The starting design is an 84-residue helical minibinder that lays its first two helices along a helix of HflC, a regulator of protease activity from Pseudomonadota.

Target sequence: MQLVDLRLQAVEVSGQEILTKDRVSLRINLSASYRVLDPEKAVLKLGKYAEFIYRELQLRLREVVGTQSLDVLLEDKDSLNLGIARDVREKLAQYGIEIATVGVKDIILPGDMKQILNQVVEAQKESEANLIKRREETQAMRSLHNTAKMMENNRVLMRLKELEALERVTARIDKIYVYGGLEGVLNNLVKLKPSGSS

Starting design: GKNEQKMEIIYRILKRIAKRRLRRIKEDDGDDDLLELVFEQQTKILRKVFKLMAKQNGIDEEEVERIYRRYRRKLRRIVREFKQ

Modelled complex:
């Protein structure tokens, strides 16, 4: 007689020393949750299904880590989780077992590599900030250069602005027209422009 | 040996970062000066890290400089390809 727990259960896979594709030894801690959907399949086909689940997680972790370089593993932890989850879910489904979550808790580097990689990370953060700053400065200089070129080569625009200013003056002349007639406006324009009030 | 394998790993990390930055610059229609800045930054970091590793592992400075120059040439080639 065997009782099967159908509740969501946690499993921890820890303490495994795994070589990456580029031969770096890592310790990786993995956490997963599962439930038994079909207890008859799980018990009859596997027997000790909890031990089987642990072993399958362990093997798939080793396979995924062993096919990737350290830099890929550190950059894309979400891809690592998805790769392990997909492969294990597919295999365990045939035994009536559902994997709900899989997540890498910790990646533990050798001590000498950890110090070195921290130096790389800090230096890369500084270099990224400097690159962004340099790009912004280059864009600002390019924008200033284009504006200067536009001002230099836009004599037509300057002429249009001169005509616009004349239009505003003409509107003011029309107001003077109403008070003094056409001849009054023309005489005032001649007297004001050439002589000024000297 | 093991030290050279670790140096290769560091180089691969720096190369991947360099290629990502070079692609972003090319996508933003950035100029060659920004591409050269990436080269200068990555080679500076590479040299700094290799010297640190040499100190920790007792590696001869002339050997470290020789290894650094080999990887620097590889990075120069990558940057050159992005300029084309």
């Amino acid at each position: 007689m065997q009782l099967v727990d159908l509740r969501l259960q946690a499993v921890e896979v820890s303490g495994q020393e795994i070589l990456t594709k580029d031969r770096v030894s890592l310790r990786i801690n993995l956490s997963a949750s599962y439930r038994v959907l079909d207890p008859e399949k799980a018990v009859l086909k596997l027997g000790k299904y909890a031990e089987f689940i642990y072993r399958e997680l362990q093997l798939r972790l080793r396979e995924v880590v062993g096919t990737q370089s350290l830099d890929v593993l550190l950059e894309d932890k979400d891809s690592l989780n998805l790769g392990i989850a997909r492969d294990v879910r597919e295999k365990l489904a045939q035994y009536g077992i559902e994997i709900a979550t899989v997540g890498v808790k910790d990646i533990i580097l050798p001590g000498d590599m950890k110090q070195i990689l921290n130096q790389v990370v800090e230096a890369q953060k500084e270099s990224e900030a400097n690159l962004i700053k340099r790009r912004e400065e280059t864009q600002a200089m390019r924008s200033l250069h284009n504006t200067a070129k536009m001002m230099e080569n836009n004599r037509v625009l300057m002429r249009l602005k001169e005509l616009e200013a004349l239009e505003r003056v003409t509107a003011r002349i029309d107001k003077i027209y109403v008070y003094g007639g056409l001849e009054g406006v023309l005489n005032n324009l001649v007297k004001l422009k050439p002589s000024g009030s000297s | 040996g093991k030290n050279e394998q670790k140096m290769e790993i560091i180089y691969r990390i720096l190369k991947r970062i360099a290629k990502r930055r070079l692609r972003r610059i090319k996508e933003d229609d950035g100029d060659d000066d920004l591409l050269e800045l990436v080269f200068e930054q990555q080679t500076k970091i590479l040299r700094k890290v290799f010297k640190l590793m040499a100190k920790q592992n007792g590696i001869d400075e002339e050997e470290v400089e020789r290894i650094y120059r080999r990887y620097r040439r590889k990075l120069r080639r990558i940057v050159r390809e992005f300029k084309q």

All structures and binding effects described here are computed rather than measured.

The binder's Ile10, Val49 and Met53 cover a hydrophobic patch at target Ile116 and Val120, while its Ile25, Leu37 and Val38 gather around target Leu131. Between them, binder Arg21 and Gln42 hydrogen-bond to target Gln124. To one side, binder Arg16 and Arg20 pair with target Asp71 and Glu75. Each variant is made from the parent sequence, meaning the best design so far.

With R24K, the binder is predicted to bind just as before. Arg24 forms a salt bridge with target Glu128, whereas the lysine sits near the like-charged target Arg135. The bridge appears dispensable, but the replacement is not kept.

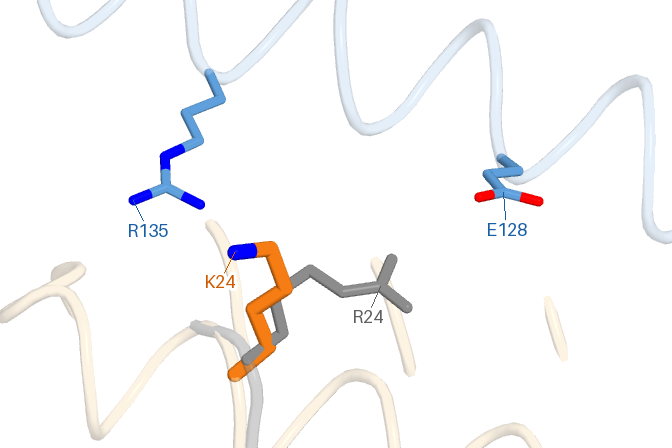
R24K beside target Glu128 and Arg135, with the old side chain gray, the new one orange and target residues blue. Only one of the repeated predictions is pictured each time, with dashes for its possible hydrogen bonds; some don't hold up in repeat predictions, and the text doesn't count them.

Predicted binding by the K6S and I45L variant trails that of the parent sequence. Serine gives up Lys6's salt bridge to target Asp112 and only grazes Met113. Leucine keeps Ile45's contacts with target Ala123 and Gln124 and adds Val120. The lost charge pair is a plausible cause, though neither replacement is tested alone, and both are dropped.

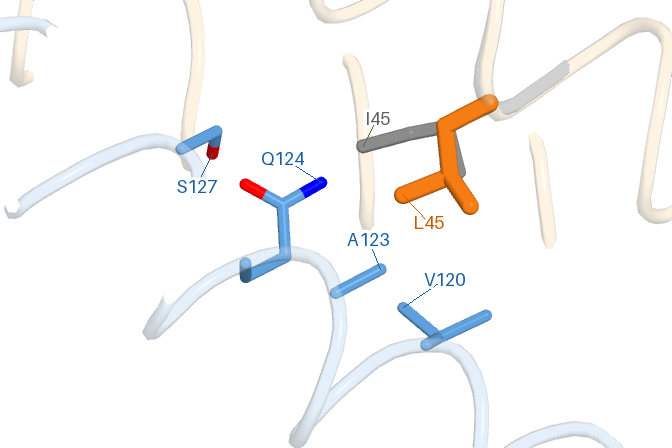
I45L with target Val120, Ala123, Gln124 and Ser127.

Following D29R, computed affinity is maintained. Asp29, in a binder loop, has no stable target contact, and arginine merely brushes target Arg142, which may be why reversing the charge matters little. The parent sequence stands.

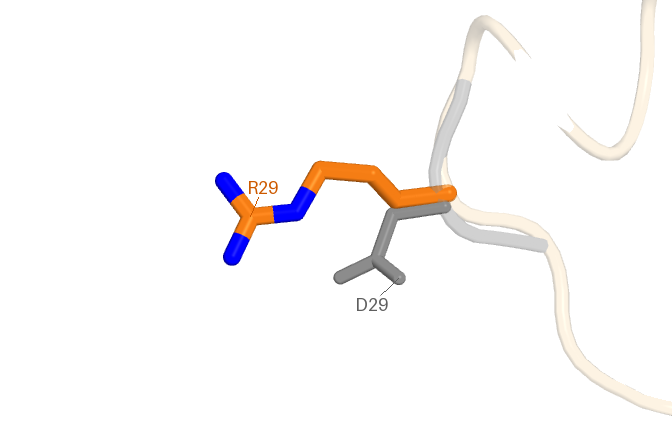
D29R, with no target residue close enough to draw.

L37F leaves the design an equally good binder in the prediction. On the second helix, the ring retains leucine's contacts with target Leu131 and Arg134 and also reaches Asn130. There seems to be room for bulk but no reward for it, and Leu37 stays.

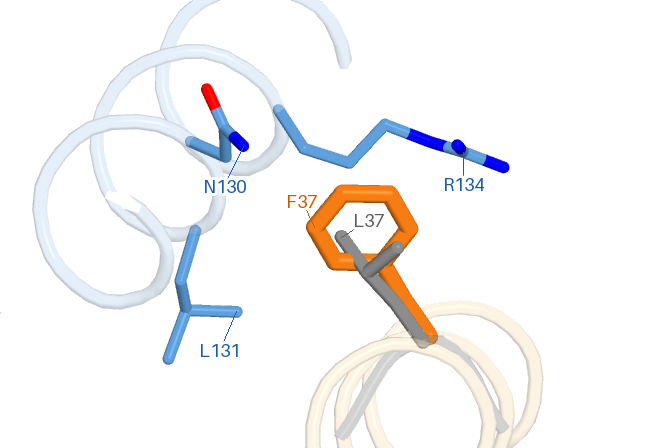
L37F with target Asn130, Leu131 and Arg134.

With R70K, the binder is expected to hold the target much as before. Neither side chain engages the target steadily from this position on the third helix, and the charge is conserved. The replacement is set aside.

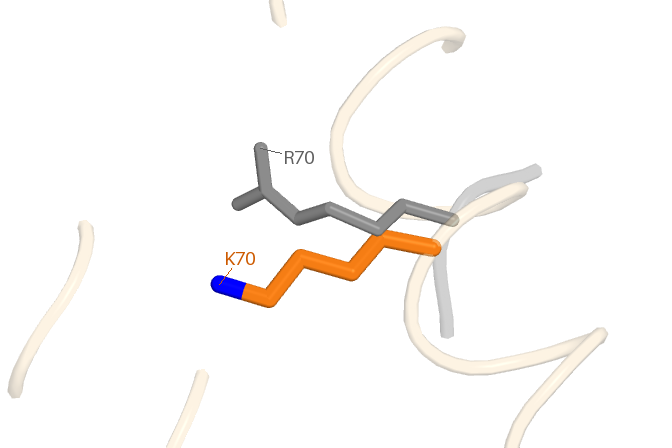
R70K, with no target residue near enough to show.

Modelled binding by the I9A variant surpasses that of the parent sequence. Ile9, on the first helix, rests against target Asp22, Val24 and Leu70, which alanine only skims. Meanwhile binder Ile10 trades target Val120 for Met113 and Leu117, and binder Leu52 reaches target Ile116. The smaller side chain may let the helices settle better against this hydrophobic surface. I9A is carried forward.

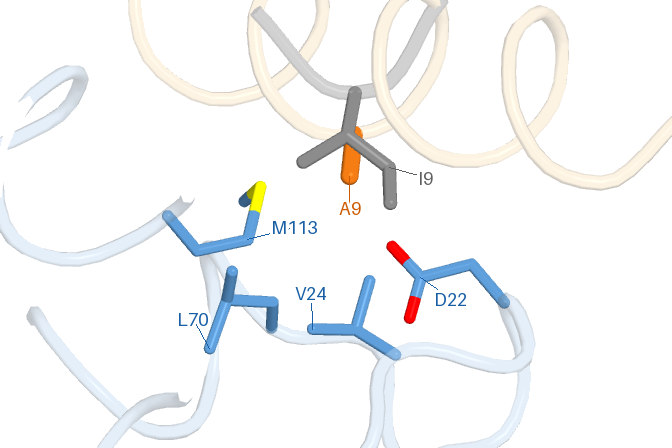
I9A with target Asp22, Val24, Leu70 and Met113.

Following R16F and Q42V, predicted affinity decreases sharply. In the parent sequence, Arg16 bridges target Asp71 and Glu75, and Gln42 hydrogen-bonds to target Gln124. The variant cannot be placed reliably, so its contacts are unknown. Neither nonpolar side chain could supply those polar bonds, but the blame cannot be divided, and both are discarded.

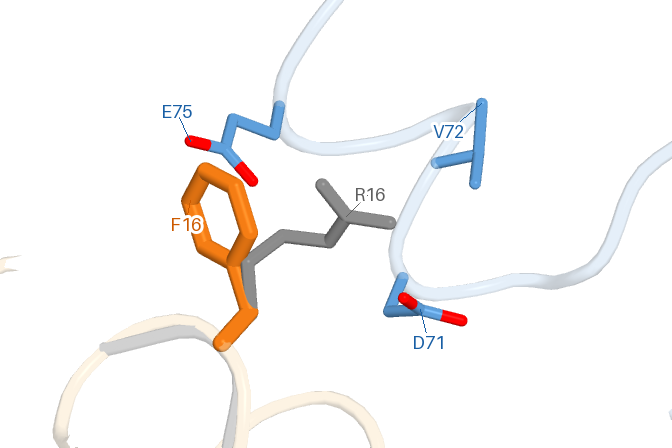
R16F laid onto the parent sequence's pose, with target Asp71, Val72 and Glu75.

R21E leaves a binder of about equal computed strength. Arg21 hydrogen-bonds to target Gln124 and Ser127 and pairs with Glu128, while glutamate keeps only the contact with target Leu131. A new salt bridge from binder Arg12 to target Asp22 might compensate, but the contacts do not readily explain such tolerance. Arg21 stays.

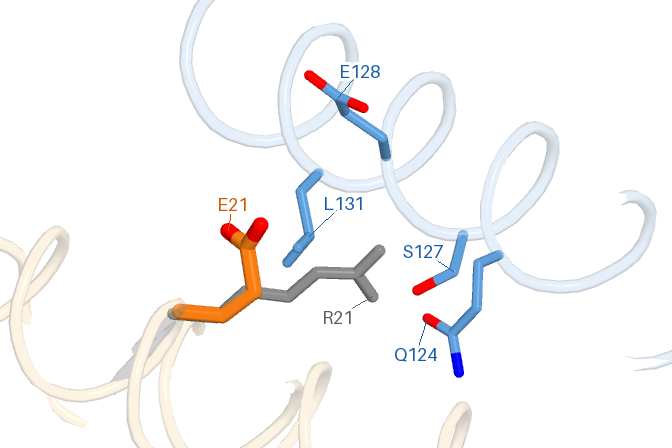
R21E with target Gln124, Ser127, Glu128 and Leu131.

With Q5D and Q56M, the binder is predicted to bind more avidly. Asp5 keeps glutamine's contact with target Arg23 and adds a salt bridge to it. On the second helix, Met56 exchanges a hydrogen bond to target Gln115 for packing against Asp112 and Gln115. Either the charge match or the added packing could account for the gain, and both replacements join the parent sequence.

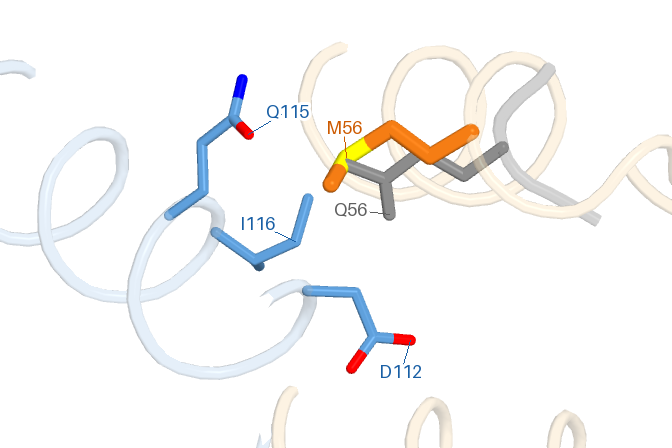
Q56M with target Asp112, Gln115 and Ile116.

Computed binding by the V38A and K48R variant resembles that of the parent sequence. Alanine still meets target Leu131, as valine does. Arg48 forms a salt bridge with target Glu126, where lysine hardly reaches target Gln119. A gain and a loss may cancel, or both may be negligible. Neither replacement is kept.

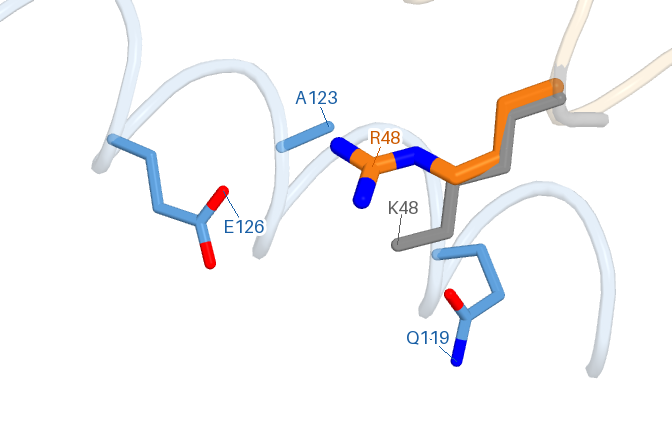
K48R with target Gln119, Ala123 and Glu126.

After R20F and I25M, modelled affinity holds level. Phenylalanine forfeits Arg20's salt bridge to target Glu75 and lies against target Gly181 and Leu182. Methionine preserves Ile25's contact with target Leu131 and extends to Arg135. New packing may offset the lost bridge, and the parent sequence is unchanged.

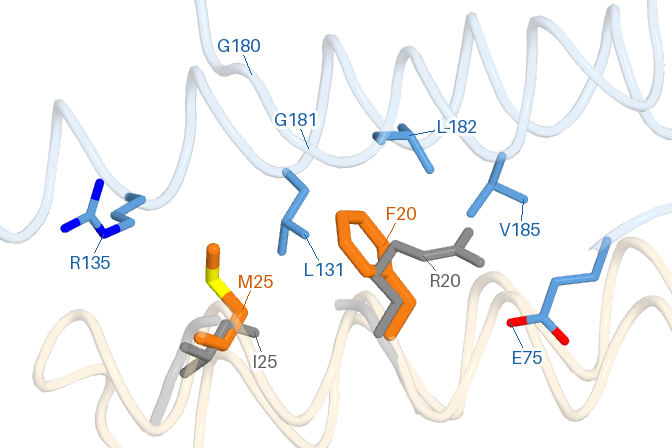
R20F and I25M with target Glu75, Leu131, Arg135, Gly181 and Leu182.

Q42P leaves the design a far weaker binder in the prediction. The hydrogen bond to target Gln124 disappears, and proline makes no lasting contact. Lacking a backbone amide hydrogen, it probably also distorts the second helix, so the cost cannot be assigned to the side-chain bond alone. Gln42 is retained.

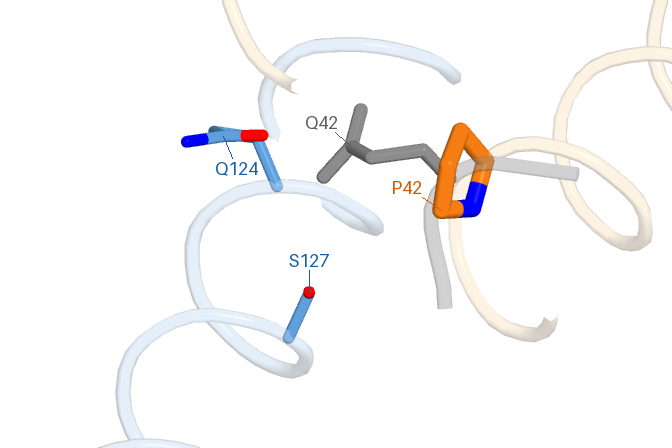
Q42P with target Gln124 and Ser127.

With Q41E, binding is expected to stay as it is. Glutamate remains against target Ser127 but hydrogen-bonds to target Asn130 instead of the Ser127 backbone. This looks like an even exchange, and it is not adopted.

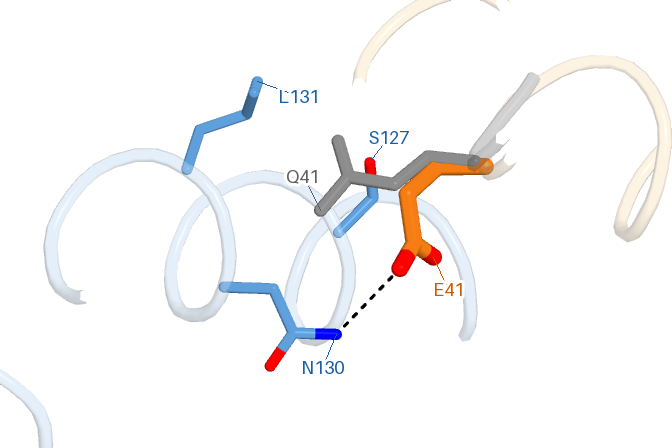
Q41E with target Ser127, Asn130 and Leu131.

Predicted binding by the R16V and I45T variant falls far behind that of the parent sequence. Valine touches target Leu74 and Glu75 but cannot reproduce arginine's salt bridges to Asp71 and Glu75. Threonine stays against target Ala123 and hydrogen-bonds to Gln124, offering less hydrophobic surface than isoleucine. Both variants lacking Arg16 fare very poorly, which suggests that its charge matters, although each carries a second replacement. The pair is rejected.

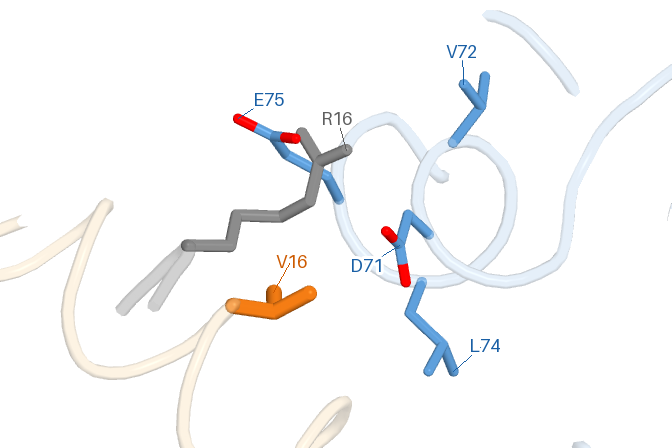
R16V with target Asp71, Val72, Leu74 and Glu75.

When L37F is tried on the current parent sequence, computed affinity is again maintained. The ring adds target Asn130 to leucine's contacts, and binder Gln41 shifts its hydrogen bond from target Ser127 to Asn130. The rearrangement appears to bring no net benefit, and Leu37 remains.

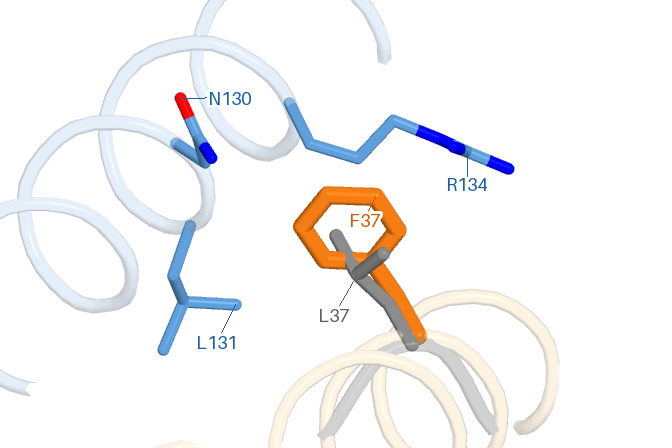
L37F beside target Asn130, Leu131 and Arg134.

R12Y and D31V leave a binder that is predicted to be weaker. Arg12 lies against target Asp71, whereas tyrosine makes only glancing contact there and at Asp22. In the binder's loop, valine meets target Thr138 but gives up Asp31's salt bridge to target Arg142. Each replacement removes a charge that complements the nearby target surface, so either could be responsible. Neither is kept.

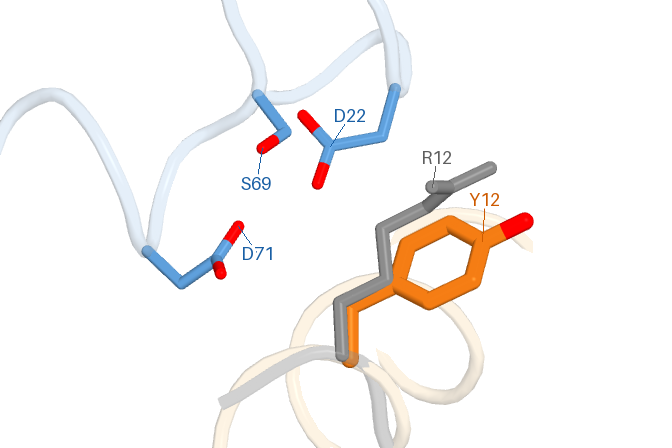
R12Y with target Asp22, Ser69 and Asp71.

With I17L and L37F, the binder is modelled to bind about as well as before. Leucine meets target Gln124 just as Ile17 does, and Phe37 once more adds target Asn130. Both sites seem to accept these hydrophobic exchanges, and the parent sequence stands.

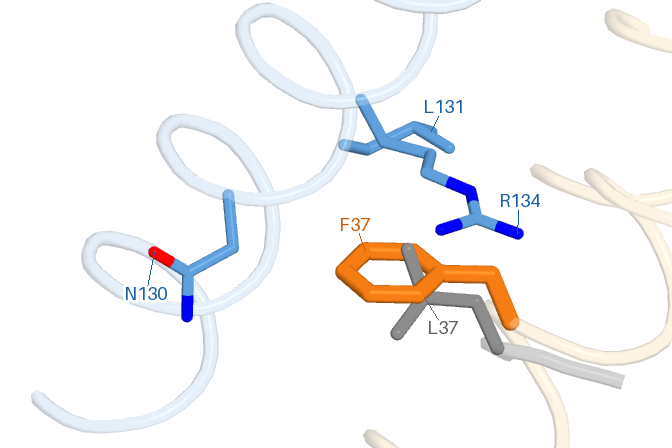
L37F in the paired variant, with target Asn130, Leu131 and Arg134.

The best design overall carries Q5D, I9A and Q56M: GKNEDKMEAIYRILKRIAKRRLRRIKEDDGDDDLLELVFEQQTKILRKVFKLMAKMNGIDEEEVERIYRRYRRKLRRIVREFKQ

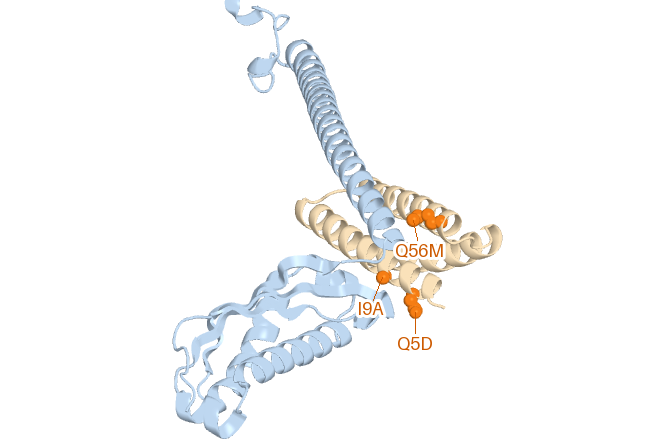
The final complex, with the target pale blue, the binder pale orange and side chains that differ from the start as orange spheres.

The predictions favor a binder that covers the target helix from Met113 to Leu131 with hydrophobic side chains, including Ile10, Ile13, Ile45, Val49, Leu52 and Met53. They prefer alanine to isoleucine at binder position 9, the only gain traced to a single replacement. They also favor, as a pair, an acidic residue at position 5 facing target Arg23 and methionine at position 56.

Among polar contacts, they most strongly support keeping binder Arg16 opposite target Asp71 and Glu75, and a helix-compatible hydrogen-bonding residue, Gln42, opposite target Gln124. Binder Lys6, Arg12, Asp31 and Ile45 also look worth preserving, though their evidence, like that for Arg16, comes from paired replacements. Binder positions 17, 20, 21, 24, 25, 29, 37, 38, 41, 48 and 70 tolerate the changes tried without predicted gain. The changes to avoid are proline within the second helix and removal of the charges that face target Asp71, Asp112 and Arg142.